# Design review: a nanobody against an RNA-binding protein

The target is an RNA-binding protein, and the sequence shown may be only one domain of it.

Target sequence: MNLTVRNIAESCSEQEVREFLTRELGHYAKNVEVVDAGTPGAYATVELDADVPYVGDVIARQIQGKQLGGQPLEASADLFTDEPPPDAS

Starting nanobody sequence: QVQLAETGGGLVQPGGARTLSCAASESSIDTYVVGWYRQAPGKPRELVAEINPNDITRYGDSLKGRFTISRDNAANTVNLQMNNLAPEDTALYYCNARRIVGGDLREYWGQGTQVTVSS

Computed backbone of the complex, before any changes:
Amino acid sequence: MNLTVRNIAESCSEQEVREFLTRELGHYAKNVEVVDAGTPGAYATVELDADVPYVGDVIARQIQGKQLGGQPLEASADLFTDEPPPDAS
Amino acid sequence: QVQLAETGGGLVQPGGARTLSCAASESSIDTYVVGWYRQAPGKPRELVAEINPNDITRYGDSLKGRFTISRDNAANTVNLQMNNLAPEDTALYYCNARRIVGGDLREYWGQGTQVTVSS
Repeated sequence: MNLTVRNIAESCSEQEVREFLTRELGHYAKNVEVVDAGTPGAYATVELDADVPYVGDVIARQIQGKQLGGQPLEASADLFTDEPPPDAS
Repeated sequence: QVQLAETGGGLVQPGGARTLSCAASESSIDTYVVGWYRQAPGKPRELVAEINPNDITRYGDSLKGRFTISRDNAANTVNLQMNNLAPEDTALYYCNARRIVGGDLREYWGQGTQVTVSS
């Protein structure tokens, strides 16, 4: 499953974004890819090392609005699986 | 461990208002993502409102700005102000607190409080 992080300040380098995400996510951050760092369109994707489907949403909401480079991050989790959600109601 | 207690439910007439309160009794919830969810009979559970540690809120689409979530760190509570209630708002309302700490998911649910909107 992937975490997408958007609204990254233009002042943030790829390395700053990577270090922040590694610090926030710890061992859940299996792979971090930063795209277009230093531009208005900068974003990151994180491959999450998580077995529980809703962990990505918890992580995304925990990060949402956290300031980096003076700008609030936007985060969302993608669930790319054909399996039913574990708590479908 | 965090224990969550919901209060403020009950019977309400259409057009009325209610404030639900979620109190944490054992630890601060200001580092958690705290949400109100509801489940009406025969329907899936849905997000009502959510507030994260950075005071960023999220609301369910069907609520049209009628509901406001807020956090009171001094009281260690998260409150849901509900206005202009309609029969469609009748549900069991749950408080939830979630956090990832040191690679562990910590998630707690309250027992729920019933809100019933009928004339």

Residues are numbered sequentially along each chain. Every structure and every binding outcome below was computed; nothing was measured in a laboratory.

## Step 1: G103Y and L105M

Together, G103Y and L105M appeared to have no effect on predicted binding to the target. Both residues sit in CDR3. G103 had only brushed past target H27 and Y28, while Y103 packed against H27 and formed a hydrogen bond to Y28 through its own backbone. L105 had packed on target Y54 and V58, and M105 kept both contacts. Methionine and leucine are both hydrophobic and similar in size, which may be why that exchange cost nothing visible. The added tyrosine contacts brought no predicted gain. The parent sequence stayed as it was.

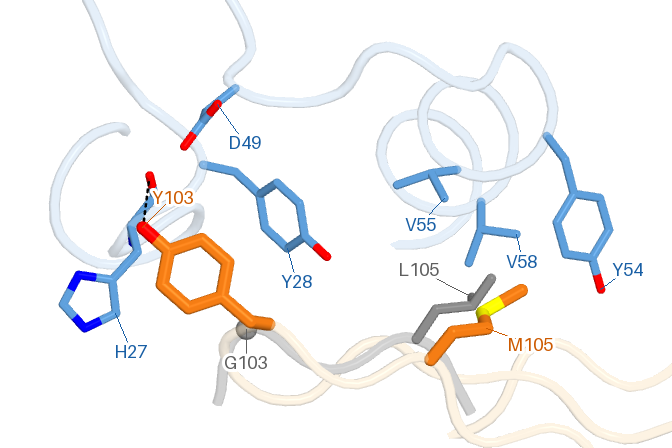
Close-up of G103Y and L105M, with the old side chains in gray, the new ones in orange and target residues including H27, Y28, Y54 and V58 in blue. The close-ups each come from a single predicted structure, whose polar contacts are dashed; the text counts only contacts that most of the models share.

## Step 2: N52R and I100L

Against the target, the form carrying N52R and I100L was predicted to perform worse than the parent sequence. In CDR2, the N52 side chain had hydrogen-bonded to the backbone of target R61 and Q64. In CDR3, I100 had packed on target Y28 and V58, and its backbone had hydrogen-bonded to Q62. The variant could not be placed reliably, so its new contacts are unknown. Arginine is longer than asparagine and positively charged, a doubtful fit beside target R61. I100L changes only the shape of a hydrophobic side chain, but the pair was tested together and the blame cannot be divided. Neither mutation was kept.

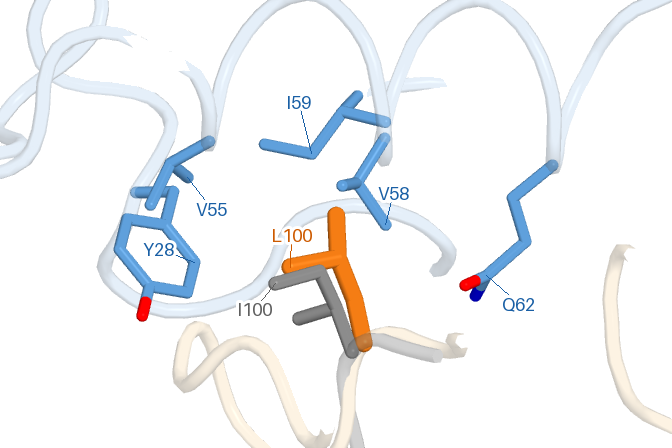
Close-up of I100L laid onto the earlier design's pose, with target residues Y28, V55, V58, I59 and Q62.

## Step 3: R58S and R106L

For R58S with R106L, the predicted call was better. R58, in CDR2, had formed a salt bridge with target D57 but also sat near R61, which carries the same charge. S58 made no steady contact at all. R106, in CDR3, had no steady contact before the change, and L106 had none after it. R98 now lay close to target R61, another pairing of like charges. One inference is that relieving the repulsion between R58 and R61 was worth more than the salt bridge to D57. The share due to R106L is unresolved. Both mutations were carried into the parent sequence.

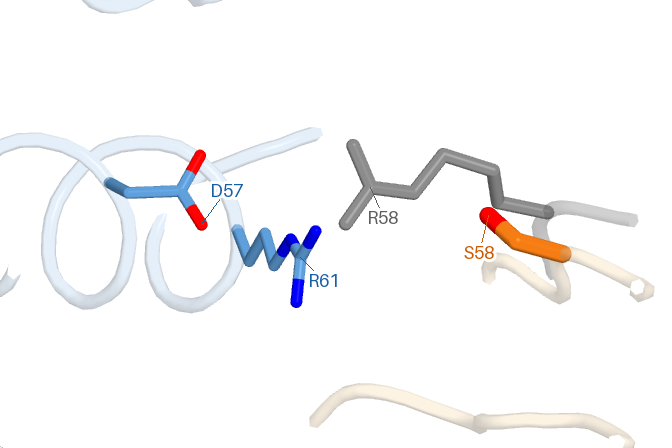
Close-up of R58S, with target residues D57 and R61.

## Step 4: I56R and R98F

A note on this one: with I56R and R98F in place, the binder was predicted to bind the target far worse. I56, in CDR2, had packed on target Q64 and G65. R98, in CDR3, had packed on V58 while sitting near the like-charged R61. No trustworthy placement emerged for the variant. I56R replaced a compact hydrophobic side chain with a long charged one, which probably suits the Q64–G65 surface poorly. R98F removed a positive charge but introduced a bulky aromatic ring, and its separate effect cannot be read. The parent sequence was unchanged.

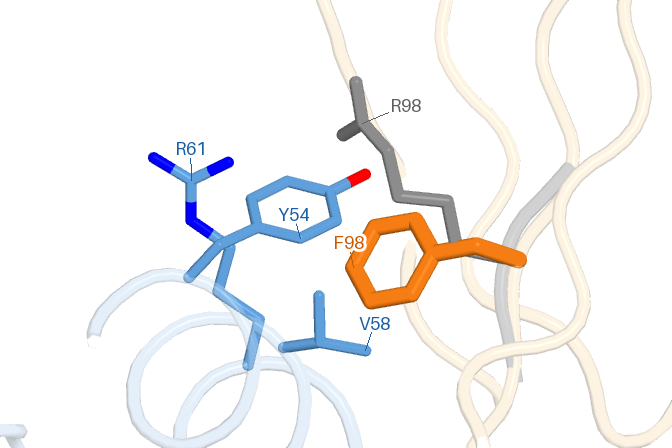
Close-up of R98F laid onto the earlier design's pose, with target residues Y54, V58 and R61.

## Step 5: N54T and I56T

The predicted binding outcome for N54T and I56T, with the parent sequence as the point of comparison, was a large loss. Both positions are in CDR2. The N54 side chain had hydrogen-bonded to the backbone of target Q64 and packed on G65 and K66; I56 had packed on Q64 and G65. The model of the variant was too uncertain to show what replaced these contacts. Threonine is more polar than isoleucine, so I56T may have weakened the hydrophobic packing, though N54T changed at the same time. Both mutations were dropped.

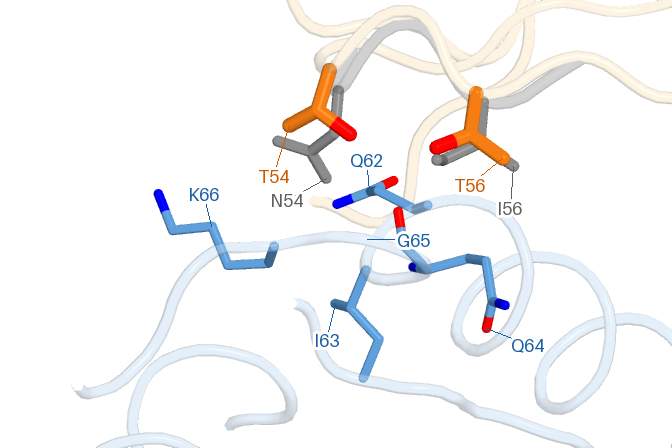
Close-up of N54T and I56T laid onto the earlier design's pose, with target residues Q62, I63, Q64, G65 and K66.

## Step 6: V33I and R98V

V33I and R98V together appeared to improve predicted binding to the target. In CDR1, I33 packed on target R61 and Q62 just as V33 had. In CDR3, V98 kept the packing on V58 that R98 had made, but no longer placed a positive charge near R61. Elsewhere, the N54 side chain gained a hydrogen bond to the backbone of Q62, while E50 lost its packing on R61. Removing the like charge while keeping a hydrophobic contact with V58 is a plausible reason for the gain, although V33I may have contributed. Both mutations joined the parent sequence.

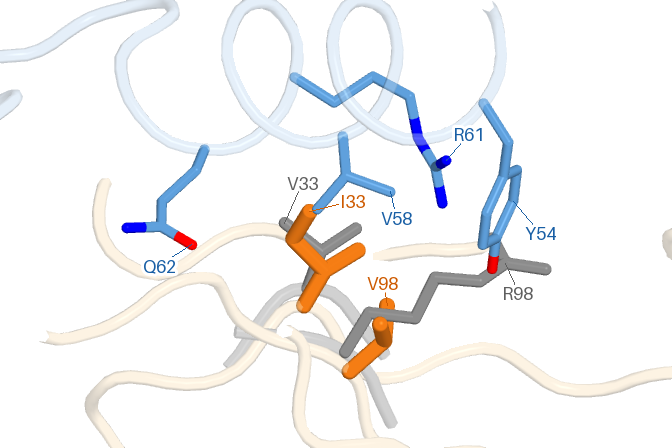
Close-up of V33I and R98V, with target residues Y54, V58, R61 and Q62.

## Step 7: N52D and I100L

Against the target, the form with N52D and I100L was predicted to perform far worse than the parent sequence. The N52 side chain had bonded to the backbone of target R61 and Q64. I100 had packed on Y28, V58 and I59, with a hydrogen bond from its backbone to Q62. The variant's contacts could not be resolved. Aspartate is close to asparagine in size but carries a negative charge and lacks the amide, so it may not have been able to replace N52's bonding. I100L was again present, so neither change can be blamed alone. The parent sequence stood.

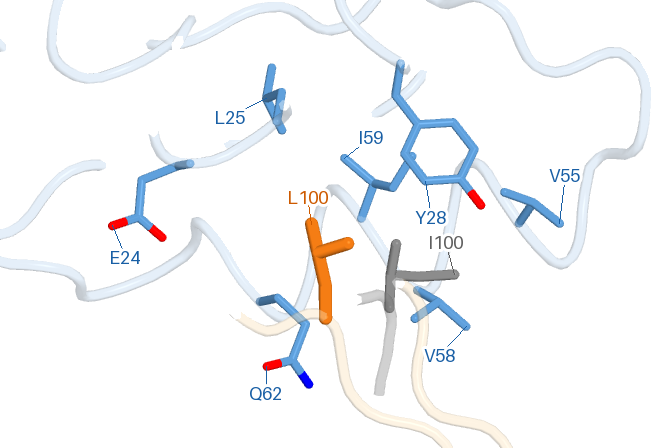
Close-up of I100L, with target residues including Y28, V58, I59 and Q62.

## Step 8: R99Y and G103H

For R99Y with G103H, the predicted call was worse. Both lie in CDR3. R99 had made only marginal contact with target V58 and Q62, whereas Y99 packed on Q62. G103 had hydrogen-bonded through its backbone to H27 and Y28. H103 kept the bond to H27 and packed on that residue, but lost the one to Y28. That lost bond may have outweighed the added packing, though the two mutations were not separated. Neither was retained.

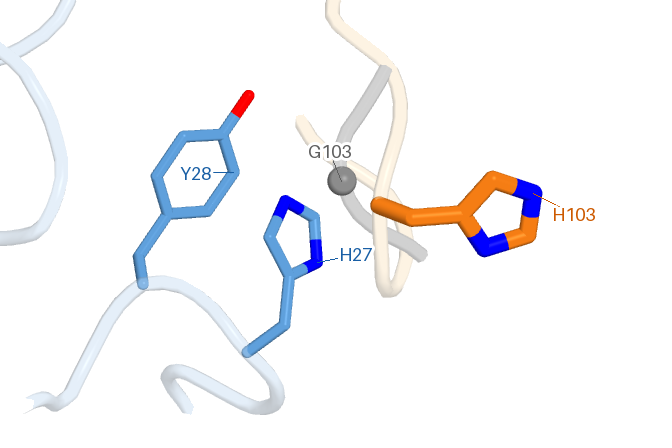
Close-up of G103H, with target residues H27 and Y28.

## Step 9: P53S and N54S

A note here: with P53S and N54S in place, the binder was predicted to bind the target better. Both positions are in CDR2. P53 had grazed target Q62, and S53 grazed K66 instead. The N54 side chain had hydrogen-bonded to the backbone of Q62 and Q64 and packed on G65 and K66; S54 kept only the packing on G65. The listed contacts therefore shrank while the prediction improved, and they do not explain the result. Nor can the gain be assigned to one serine. Both entered the parent sequence.

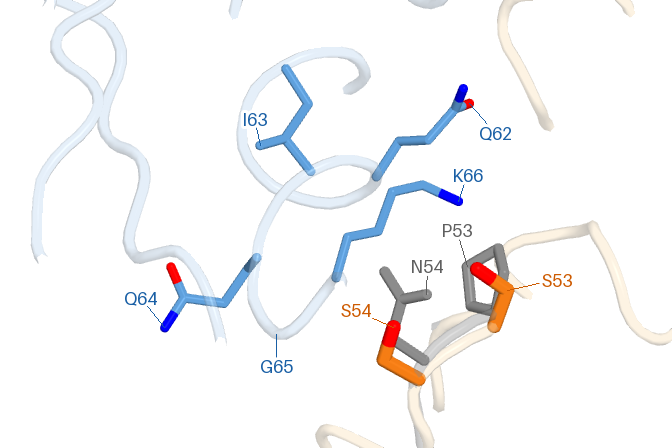
Close-up of P53S and N54S, with target residues Q62, I63, Q64, G65 and K66.

## Step 10: I33V and I56G

The predicted binding outcome for I33V and I56G, compared with the parent sequence, was a large loss. I33 had packed on target R61 and Q62, and I56 on Q64 and G65. No dependable pose was available for the variant. Glycine has no side chain with which to replace isoleucine's packing, a likely contributor. I33V was a much smaller change, but its effect was not isolated. The parent sequence remained in place.

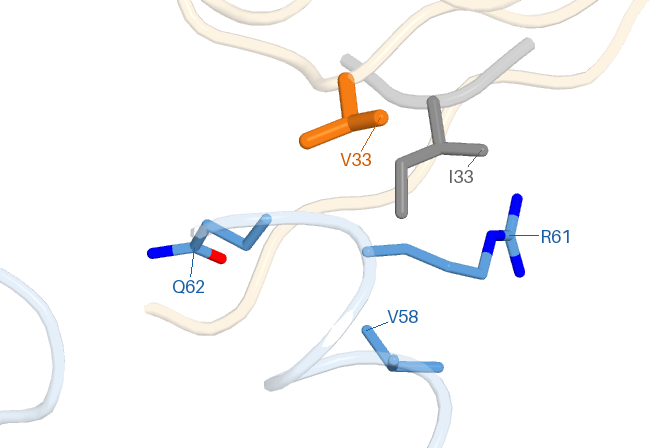
Close-up of I33V, with target residues V58, R61 and Q62.

## Step 11: I33V and N52F

I33V and N52F together appeared to impair predicted binding severely. I33 had packed on target R61 and Q62, while the N52 side chain had hydrogen-bonded to the backbone of R61 and Q64. The new arrangement could not be modelled with confidence. Phenylalanine's side chain cannot form the hydrogen bonds asparagine had made, and it is bulkier, so N52F is a plausible source of the loss. I33V remained a confounder. Neither mutation was adopted.

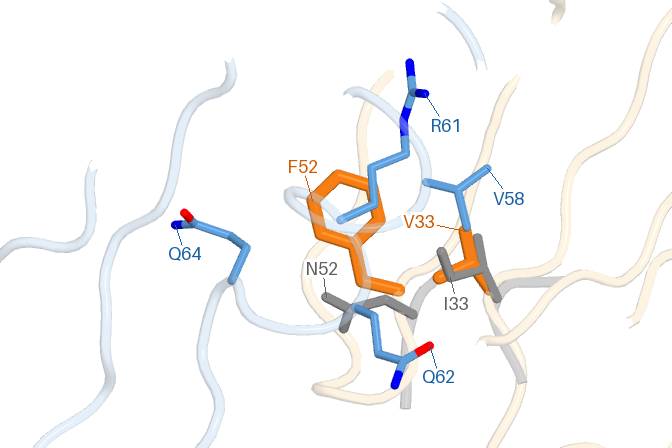
Close-up of I33V and N52F, with target residues V58, R61, Q62 and Q64.

## Step 12: S54T and I56L

Against the target, the form with S54T and I56L was predicted to perform worse than the parent sequence. S54 had packed on target G65. T54 packed on G65 and K66, and its side chain hydrogen-bonded to the backbone of Q64. I56 had packed on Q64 and G65, but L56 kept only Q64. Leucine is as hydrophobic as isoleucine but differently shaped, so a poorer fit at G65 may have mattered more than the contacts gained by T54. The parent sequence was kept.

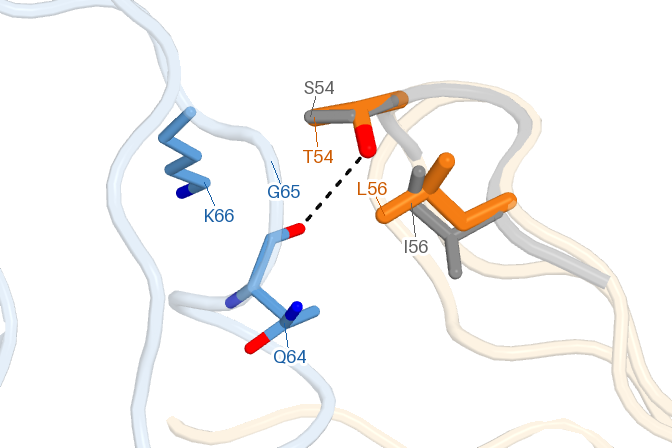
Close-up of S54T and I56L, with target residues Q64, G65 and K66.

## Step 13: I100R and G103P

For I100R with G103P, the predicted call was far worse. I100 had packed on target Y28, V58 and I59 and hydrogen-bonded to Q62 through its backbone. G103 had lightly touched L25, G26, H27 and Y28. The variant had no reliable pose. A charged arginine is a poor match for the hydrophobic surroundings of I100, which probably contributed; the effect of proline could not be separated. Both mutations were discarded.

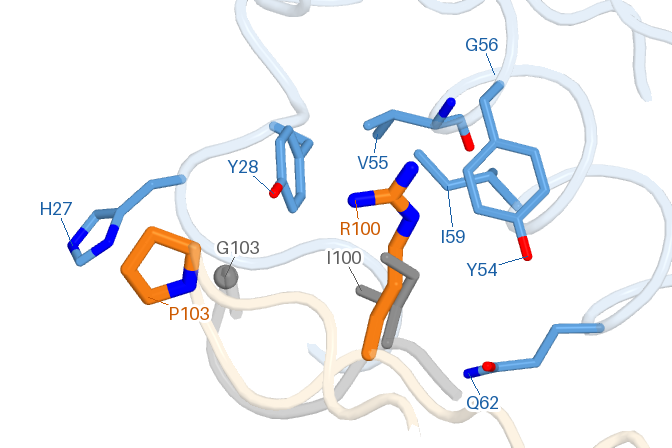
Close-up of I100R and G103P laid onto the earlier design's pose, with target residues including H27, Y28, I59 and Q62.

## Step 14: N52F and I100S

A note on this pair: with N52F and I100S in place, the binder was predicted to bind the target far worse. N52's side-chain bonds to the backbone of target R61 and Q64 were at stake, as was I100's packing on Y28, V58 and I59. The model did not settle on a clear replacement for either. Phenylalanine cannot supply asparagine's polar bonding, and serine is too small and polar to replace isoleucine's packing. Either fault, or both, could lie behind the loss. The parent sequence did not change.

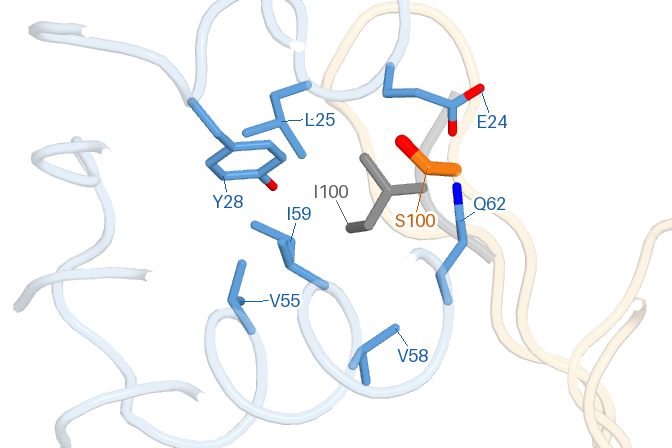
Close-up of I100S laid onto the earlier design's pose, with target residues including Y28, V58, I59 and Q62.

## Step 15: S53A and G103I

The predicted binding outcome for S53A and G103I, against the parent sequence, was a loss. S53 had only grazed target K66, and A53 made no steady contact. G103 had lightly touched L25, G26, H27 and Y28, whereas I103 packed on H27. The extra packing did not help the prediction, and the contacts do not show clearly why. Neither mutation was carried forward.

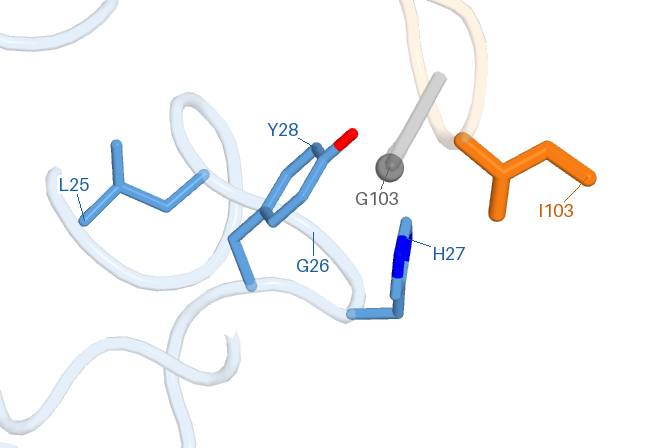
Close-up of G103I, with target residues L25, G26, H27 and Y28.

## Step 16: I100L and D104G

I100L and D104G together appeared to impair predicted binding severely. L100 kept its packing on target Y28 and I59 and its backbone hydrogen bond to Q62, but lost V58. D104 had barely reached Y28, and G104 did no more. Elsewhere, G102 gained a backbone hydrogen bond to H27, and L105 packed on V58. Leucine's different shape may explain the lost V58 contact, but that seems a small change for so large a predicted loss. The parent sequence was retained.

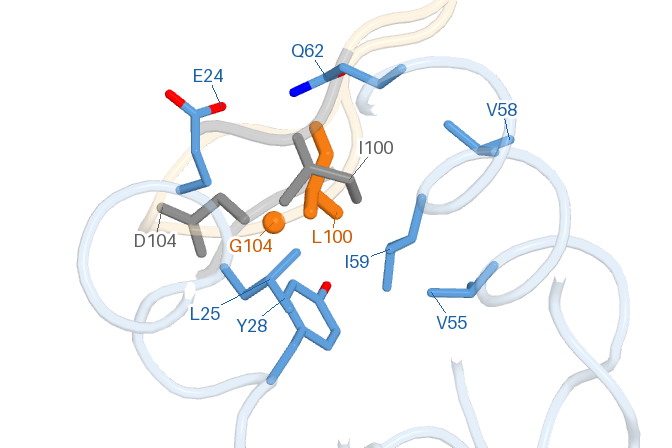
Close-up of I100L and D104G, with target residues including Y28, V58, I59 and Q62.

## The final sequence

The overall best was the parent sequence after step 9, carrying V33I, P53S, N54S, R58S, R98V and R106L. It was predicted to bind far better than the starting design, with moderate confidence in its modelled interface.

Final nanobody sequence: QVQLAETGGGLVQPGGARTLSCAASESSIDTYIVGWYRQAPGKPRELVAEINSSDITSYGDSLKGRFTISRDNAANTVNLQMNNLAPEDTALYYCNAVRIVGGDLLEYWGQGTQVTVSS

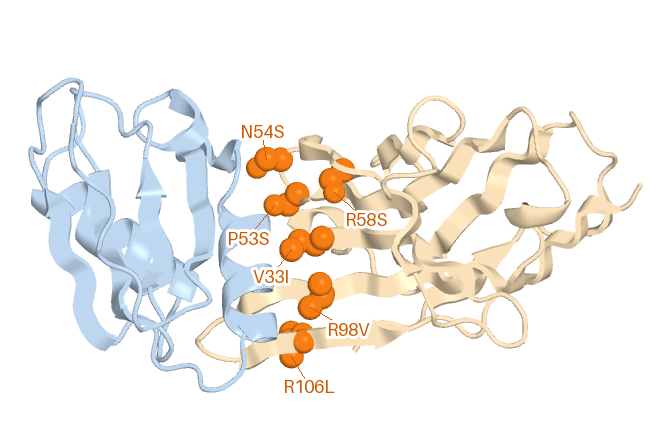
The whole final complex, with the target in pale blue, the binder in pale orange and the side chains that differ from the start as orange spheres.

## What this target wants from a binder

The predictions favor a hydrophobic CDR3 contact at position 100, where isoleucine packed on target Y28, V58 and I59. Leucine, arginine and serine all appeared in losing pairs there, so isoleucine is the safest choice, though no substitution was tested alone. L105 supports the same region through Y54 and V55 in the final model; methionine was tolerated in the one pair that tried it.

In CDR2, the predictions favor asparagine at 52, whose side chain bonds to the backbone of target R61 and Q64. Arginine, aspartate and phenylalanine all accompanied losses. Isoleucine at 56 suits the Q64–G65 surface; arginine, threonine, glycine and leucine all came with losses, again in pairs. At 54, serine was favored alongside P53S, even with fewer contacts than asparagine.

Charge near target R61 deserves care. E50 forms a salt bridge with it and was never varied, so keeping that glutamate is sensible but untested. Extra positive charge nearby looks unfavorable: both R58S and R98V belonged to improving pairs. Valine at 98 also retains contact with V58. Isoleucine at 33 packs on R61 and Q62, but its advantage over valine is unproven.

At 103, the predictions give no reason to replace glycine: tyrosine was neutral in its pair, while histidine, proline and isoleucine accompanied losses. More contact there did not bring better predicted binding. The next useful test would be single mutations at 52, 56 and 100, where the pattern is consistent but the individual effects remain entangled.